Scientist: The target is a DUF5678 domain-containing protein from Methanomicrobia: MEEKTELELRLDDKAFEEMREELTKKYPRKWVTIFRGKVISVGDTYDESARKARQEYGEKPMVTRQVVPKGEEKYWIV

The starting design is an 87-residue minibinder: GKKIIQKIKIYFNKSLKAKELREKFYEEFKKAVEKKKKDPSIEKIILIVFAENEKRAQFYYKVIKPVVEKNREEFNKYGIRVIVAIQ

Predicted starting complex, target first:
Amino acid sequence: MEEKTELELRLDDKAFEEMREELTKKYPRKWVTIFRGKVISVGDTYDESARKARQEYGEKPMVTRQVVPKGEEKYWIV
Amino acid sequence: GKKIIQKIKIYFNKSLKAKELREKFYEEFKKAVEKKKKDPSIEKIILIVFAENEKRAQFYYKVIKPVVEKNREEFNKYGIRVIVAIQ
């Protein structure tokens, strides 16, 4: 359902924001993929992180973000 | 022949609300698909949505991400990637 997909993505983006400070210490400038509120993969690139996540969990709506301090993002890969 | 990665820059009207933005973005996606079909030398298309600041970029990302995820198979099929960037 469209509403459930949008909500799930918003919750995962919120989870990223809540974890951002911790992730920046653990995985500086890495790419993390979040599914159901949890980091399920980490990679050196967007594609590495997203691929690993989808290999394990399938083709599900997921959030893949670069781990940088708040306000330092110049782009988002959608 | 040589394979091309084509970048297409998109600037949306600042007054667009979420529904209008989704519709305009989907129109841009459809145009990219047609371009890909017409020109076999294009291997990939990168749609770059430019925003003037972080707040607007986050709004674009928030609205566009669900559209892309719901249509991920089609984006992959035509080799179309989407980036939201601050200019």

How does it sit?

Colleague: Its third strand pairs with the target's backbone at K74, W76 and V78, while its second helix lies across target L9, D13 and W76. Binder E69 and R81 form salt bridges with target R54 and D47. Every structure and every verdict on binding here is computed, not measured.

Scientist: Which direction does predicted binding move with the binder swaps E to Y at position 69 and R to E at position 81?

Colleague: Sharply downward. Y69 settles against target T5, K60 and P61, but both salt bridges go, and E81 finds no steady partner. Placing an acid near target D47 may be costly, though the swaps aren't separated.

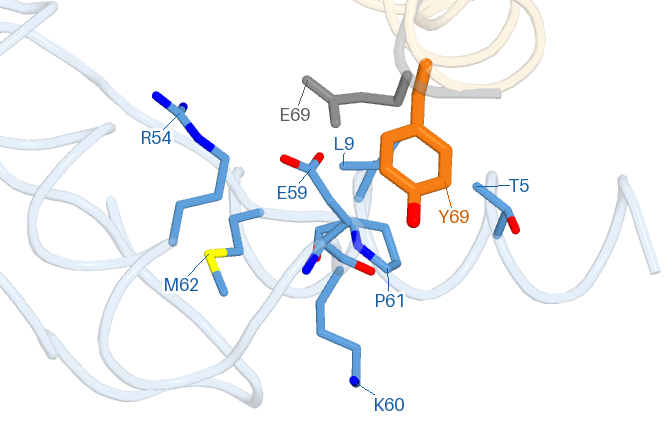
E to Y at position 69 near target T5, R54, K60 and P61, with the old side chain gray, the new one orange and target residues blue. Throughout, dashed lines are the polar contacts of just the one model drawn; the text counts only contacts that most of the models share.

Scientist: Would you expect E to V at position 69, with I to L at position 83, to loosen the hold?

Colleague: Yes, the predicted hold loosens greatly. V69 still touches target L9 and P61 but cannot pair with R54. On the strand, L83 only grazes target Y75, where isoleucine packed. Either loss could matter, and we keep the starting design.

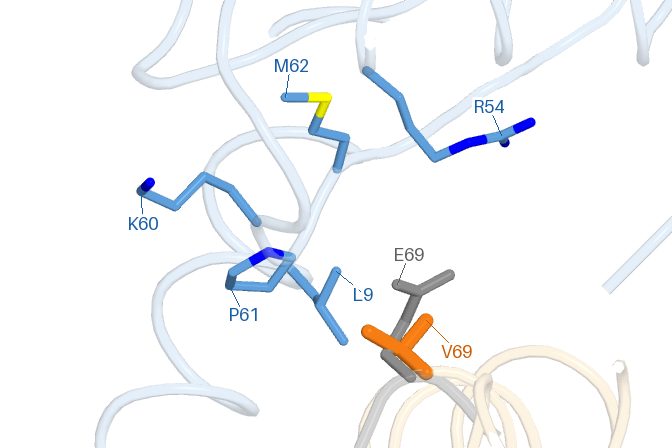
E to V at position 69, with target L9, R54 and P61.

Scientist: Do Y to R at position 61 and P to V at position 66 push affinity up or down?

Colleague: Up, in the prediction. R61 turns a hydrogen bond with target D13 into a salt bridge and still lies against W76. V66 keeps contact with target E6 and probably suits the second helix better than proline. They share the credit, and this variant becomes the running best.

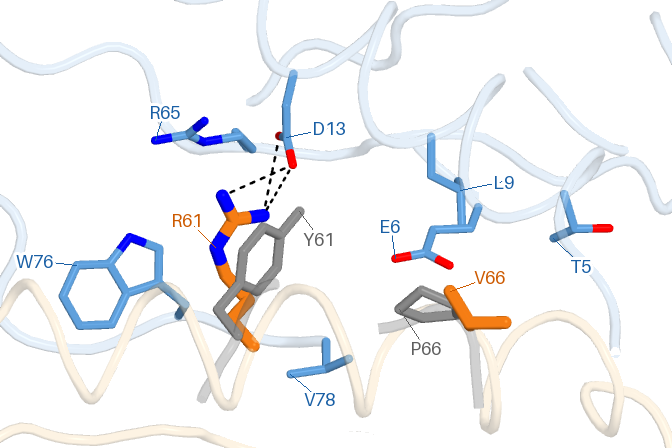
Y to R at position 61 and P to V at position 66, with target E6, L9, D13 and W76.

Scientist: Does K to L at position 62 raise, lower or preserve binding?

Colleague: It's predicted to raise it. The lysine hardly reached target D13, whereas leucine nestles against L9, R10 and D13. A nonpolar side chain plausibly covers that helical surface better, without bringing positive charge near R10. We carry it forward.

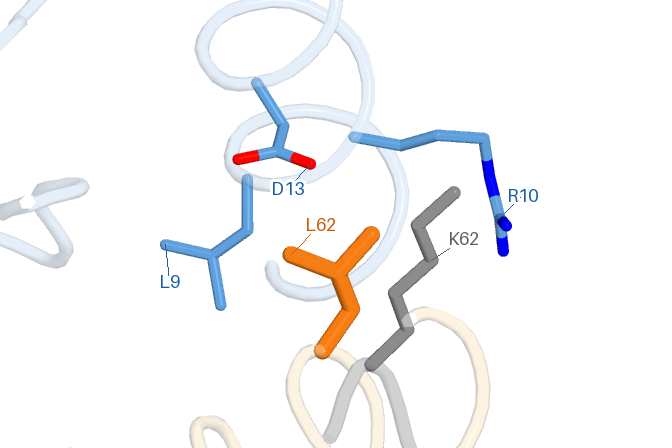
K to L at position 62, with target L9, R10 and D13.

Scientist: How does a variant with E to Y at position 69 and N to D at position 76 fare against the running best?

Colleague: Better, as modelled, and both swaps stay. By now E69 touches only target P61, while tyrosine spans T5, K60 and P61. Binder position 76 has no steady contact either way, so the ring is the likelier contributor. That also casts suspicion on E81 in the first variant, although the background differs.

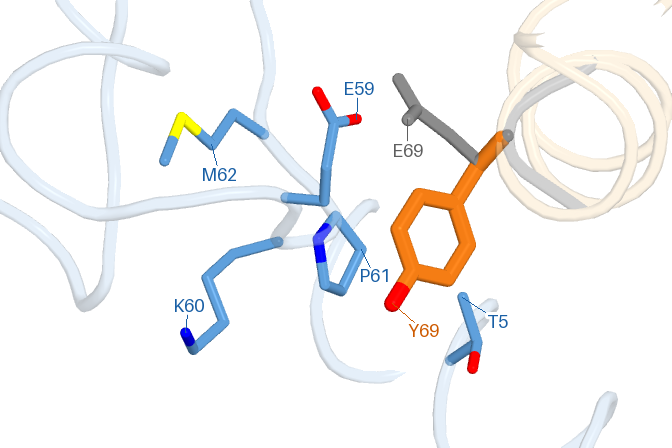
E to Y at position 69, with target T5, K60 and P61.

Scientist: Which way does binding move with L to I at position 62 and K to L at position 70?

Colleague: The prediction stays about flat. I62 keeps target R10 and D13 but loses L9. L70 still touches target E2, without the lysine's salt bridge, so that charge pair looks dispensable here. Neither swap is kept.

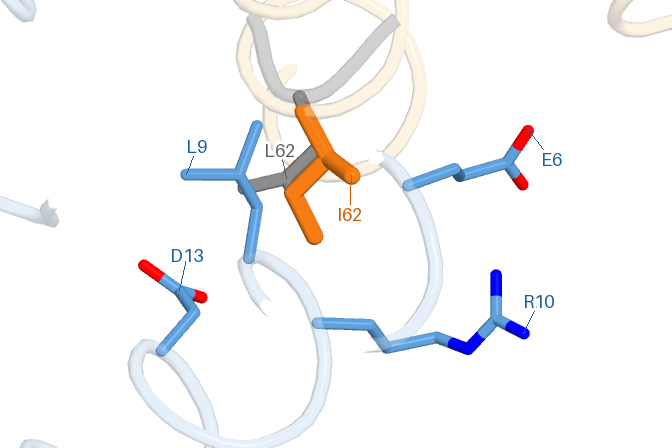
L to I at position 62, with target L9, R10 and D13.

Scientist: Would you expect A to V at position 18 and A to K at position 57 to weaken the hold?

Colleague: Yes, drastically, and the prediction cannot place the binder with confidence. Binder A18, in the first helix, only brushed target E6, while A57 sat against W76. Lysine may be too large there, but without a reliable structure that's a guess.

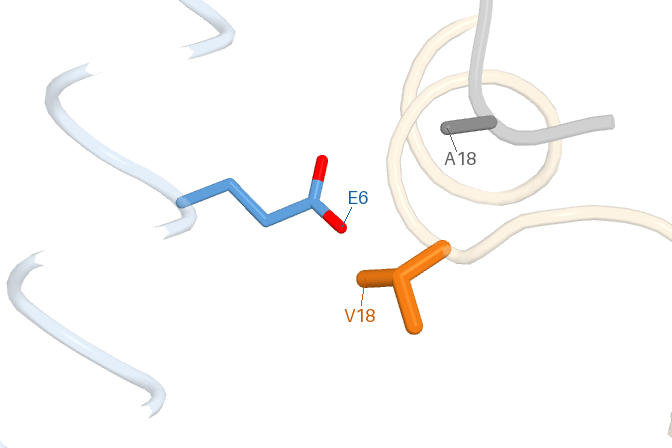
A to V at position 18, laid onto the earlier design's pose, with target E6.

Scientist: What's your opinion on E to Q at position 54: affinity up or down?

Colleague: Neither, the prediction suggests. Glutamine gives up a salt bridge with target K70 but escapes the like charge of E73 and hydrogen-bonds to its backbone. Contact with target W76 remains. The changes may cancel, and E54 stays.

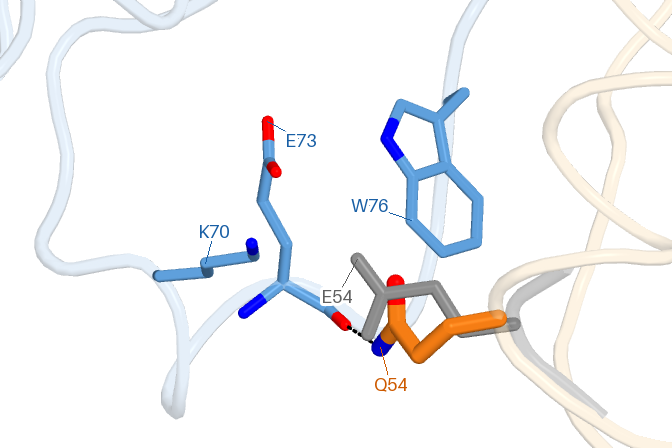
E to Q at position 54, with target K70, E73 and W76.

Scientist: Tell me whether R to K at position 22, with R to N at position 72, raises, lowers or preserves binding.

Colleague: It lowers predicted binding. K22 forms salt bridges with target E2 and E6, where arginine packed against the first and paired with the second. N72 leaves target R54 and hydrogen-bonds to E59. That sounds favorable, so the contacts don't readily explain the drop.

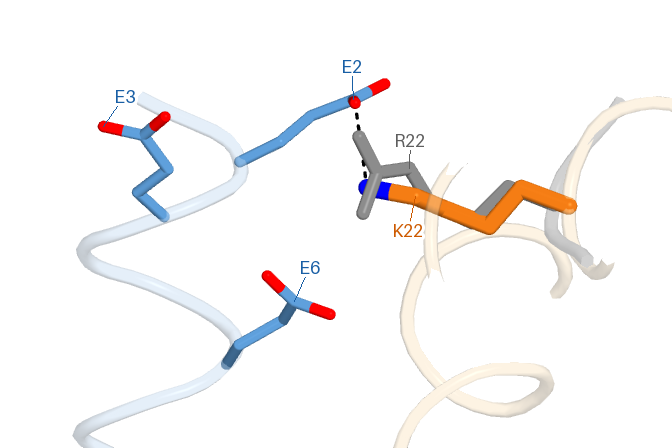
R to K at position 22, with target E2, E3 and E6.

Scientist: How do R to K at position 61 and R to W at position 72 compare with the running best?

Colleague: They're predicted to fare worse. K61 retains the arginine's contacts with target D13 and W76, and W72 touches target R54 and E59. Again there's no obvious cause, though both variants that replace binder R72 lose ground.

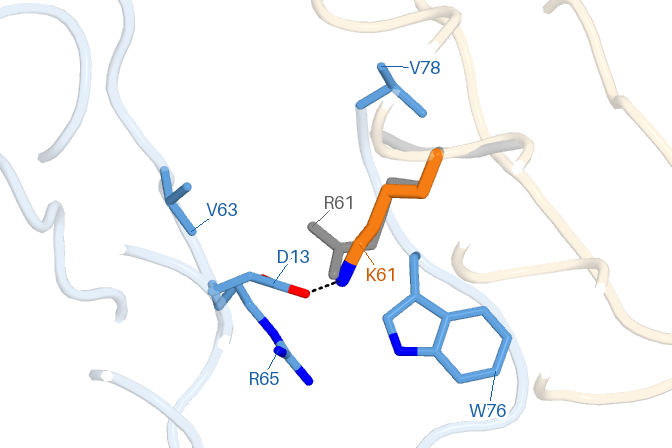
R to K at position 61, with target D13, R65 and W76.

Scientist: Where does binding go with V to I at position 84?

Colleague: Downward, computationally. The backbone bond to target W76 survives, and the larger side chain now touches W76 and V78. However, binder I64 loses target V78, so the extra bulk may crowd a snug spot.

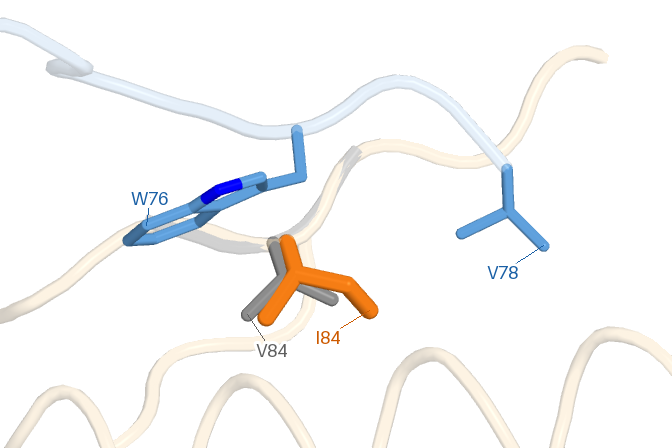
V to I at position 84, with target W76 and V78.

Scientist: Would you expect L to K at position 62 to loosen the hold?

Colleague: Yes, the modelled hold is much looser. Lysine loses target L9 and only skims R10 and D13, and binder K65 loses its hydrogen bond to target Y46. This lone reversal supports the value of nonpolar packing at 62.

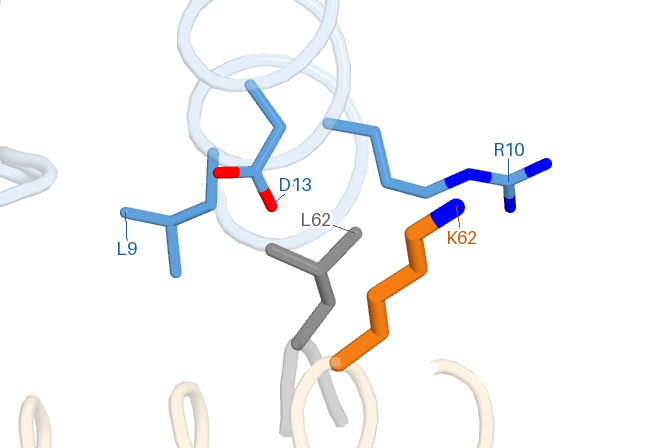
L to K at position 62, with target L9, R10 and D13.

Scientist: Do Q to I at position 58 and A to Y at position 85 send affinity up or down?

Colleague: Down, by the prediction. Y85 lies against target K74 and Y75, which alanine scarcely reached, while I58 only grazes D13. Binder E54 loses target W76 and binder Y69 loses T5, so the new contacts may come at the expense of the helix's fit.

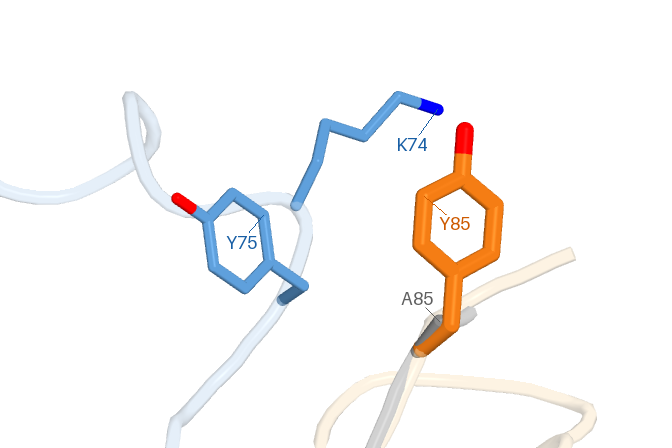
A to Y at position 85, with target K74 and Y75.

Scientist: Does Y to F at position 69 raise, lower or preserve binding?

Colleague: It roughly preserves predicted binding. Phenylalanine covers the same target T5, K60 and P61, and adds E59. The ring seems to matter more than the hydroxyl. The running best keeps tyrosine.

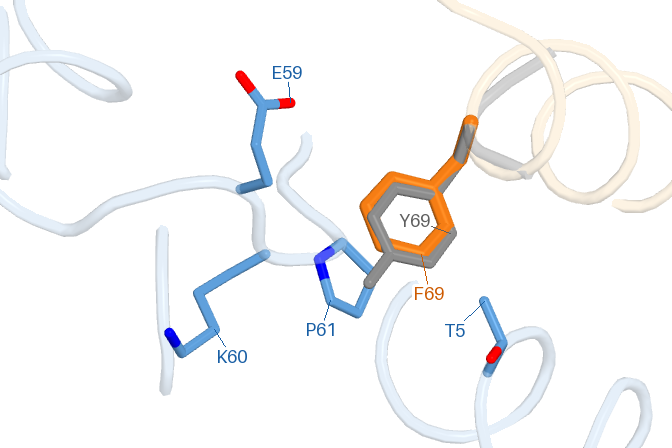
Y to F at position 69, with target T5, E59, K60 and P61.

Scientist: How does the variant with V to L at position 68 and Y to D at position 69 fare?

Colleague: Worse, as computed. L68 reaches target V78 better than valine did, but the short, charged D69 has no steady contact. Losing the ring's coverage of target T5, K60 and P61 is the likelier cause.

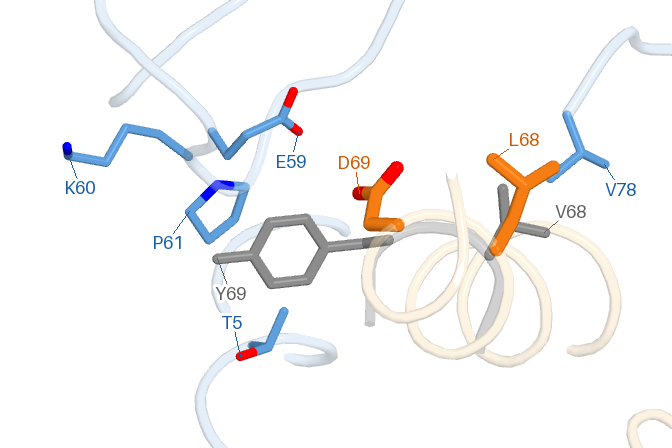
Y to D at position 69 and V to L at position 68, with target T5, K60, P61 and V78.

Scientist: Which direction does binding take with L to Y at position 62 and K to D at position 70?

Colleague: Steeply downward, in the prediction. Y62 keeps leucine's partners, adds target E6 and hydrogen-bonds to D13, but binder V66 and Y69 lose E6 and T5. D70 loses target E2. Since leucine at 70 was tolerated, I'd suspect an acid facing the acidic target helix, or excess bulk at 62.

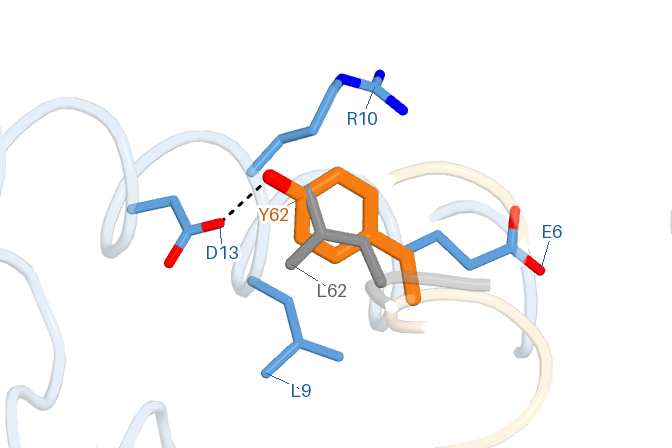
L to Y at position 62, with target E6, L9, R10 and D13.

Scientist: Would you expect K to E at position 65 to loosen the hold?

Colleague: Yes, it's predicted to loosen severely. Glutamate gains a salt bridge with target R65 and keeps V78, but loses L9 and the hydrogen bond to Y46. Binder L62 also slips off target L9 and D13. Lysine's long chain apparently provides a fit that the new charge pair cannot replace.

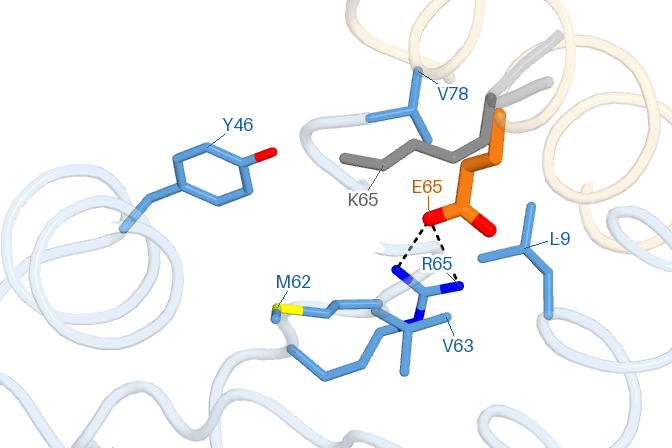
K to E at position 65, with target L9, Y46, R65 and V78.

Scientist: Which design comes out best overall?

Colleague: The one carrying R61, L62, V66, Y69 and D76, with a confidently modelled interface and predicted binding far better than the start: GKKIIQKIKIYFNKSLKAKELREKFYEEFKKAVEKKKKDPSIEKIILIVFAENEKRAQFYRLVIKVVVYKNREEFDKYGIRVIVAIQ

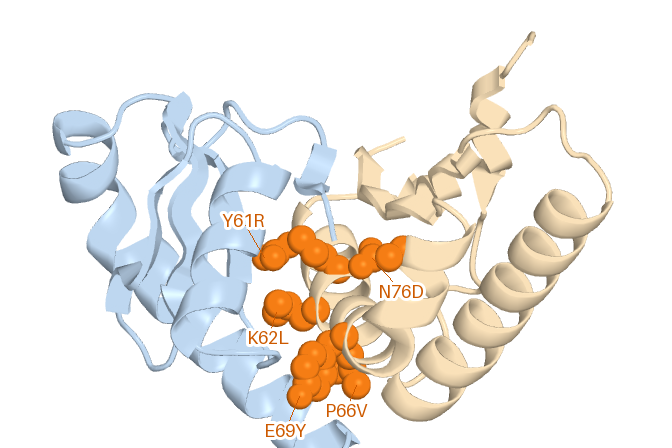
The final complex, with the target pale blue, the binder pale orange and side chains that differ from the start as orange spheres.

Scientist: So what does this target want from a binder?

Colleague: The predictions favor a strand paired with target W76 and V78, with valine at binder position 84, beside a closely fitted helix. That helix does well with a medium nonpolar residue at 62 against target R10 and D13, lysine at 65 reaching L9 and Y46, and an aromatic ring at 69 over T5, K60 and P61. Less certainly, since they changed only in pairs, the predictions favor arginine at 61 for target D13, arginine at 81 for D47, valine at 66, alanine at 57 and arginine at 72.

Binder positions 54 and 70 allow some latitude. Avoid lysine at 62, glutamate at 65 and extra bulk at 84, and be wary of acids at 70 and 81 or aspartate at 69. An added contact or salt bridge often fails to improve predicted binding here, particularly when neighboring residues lose theirs.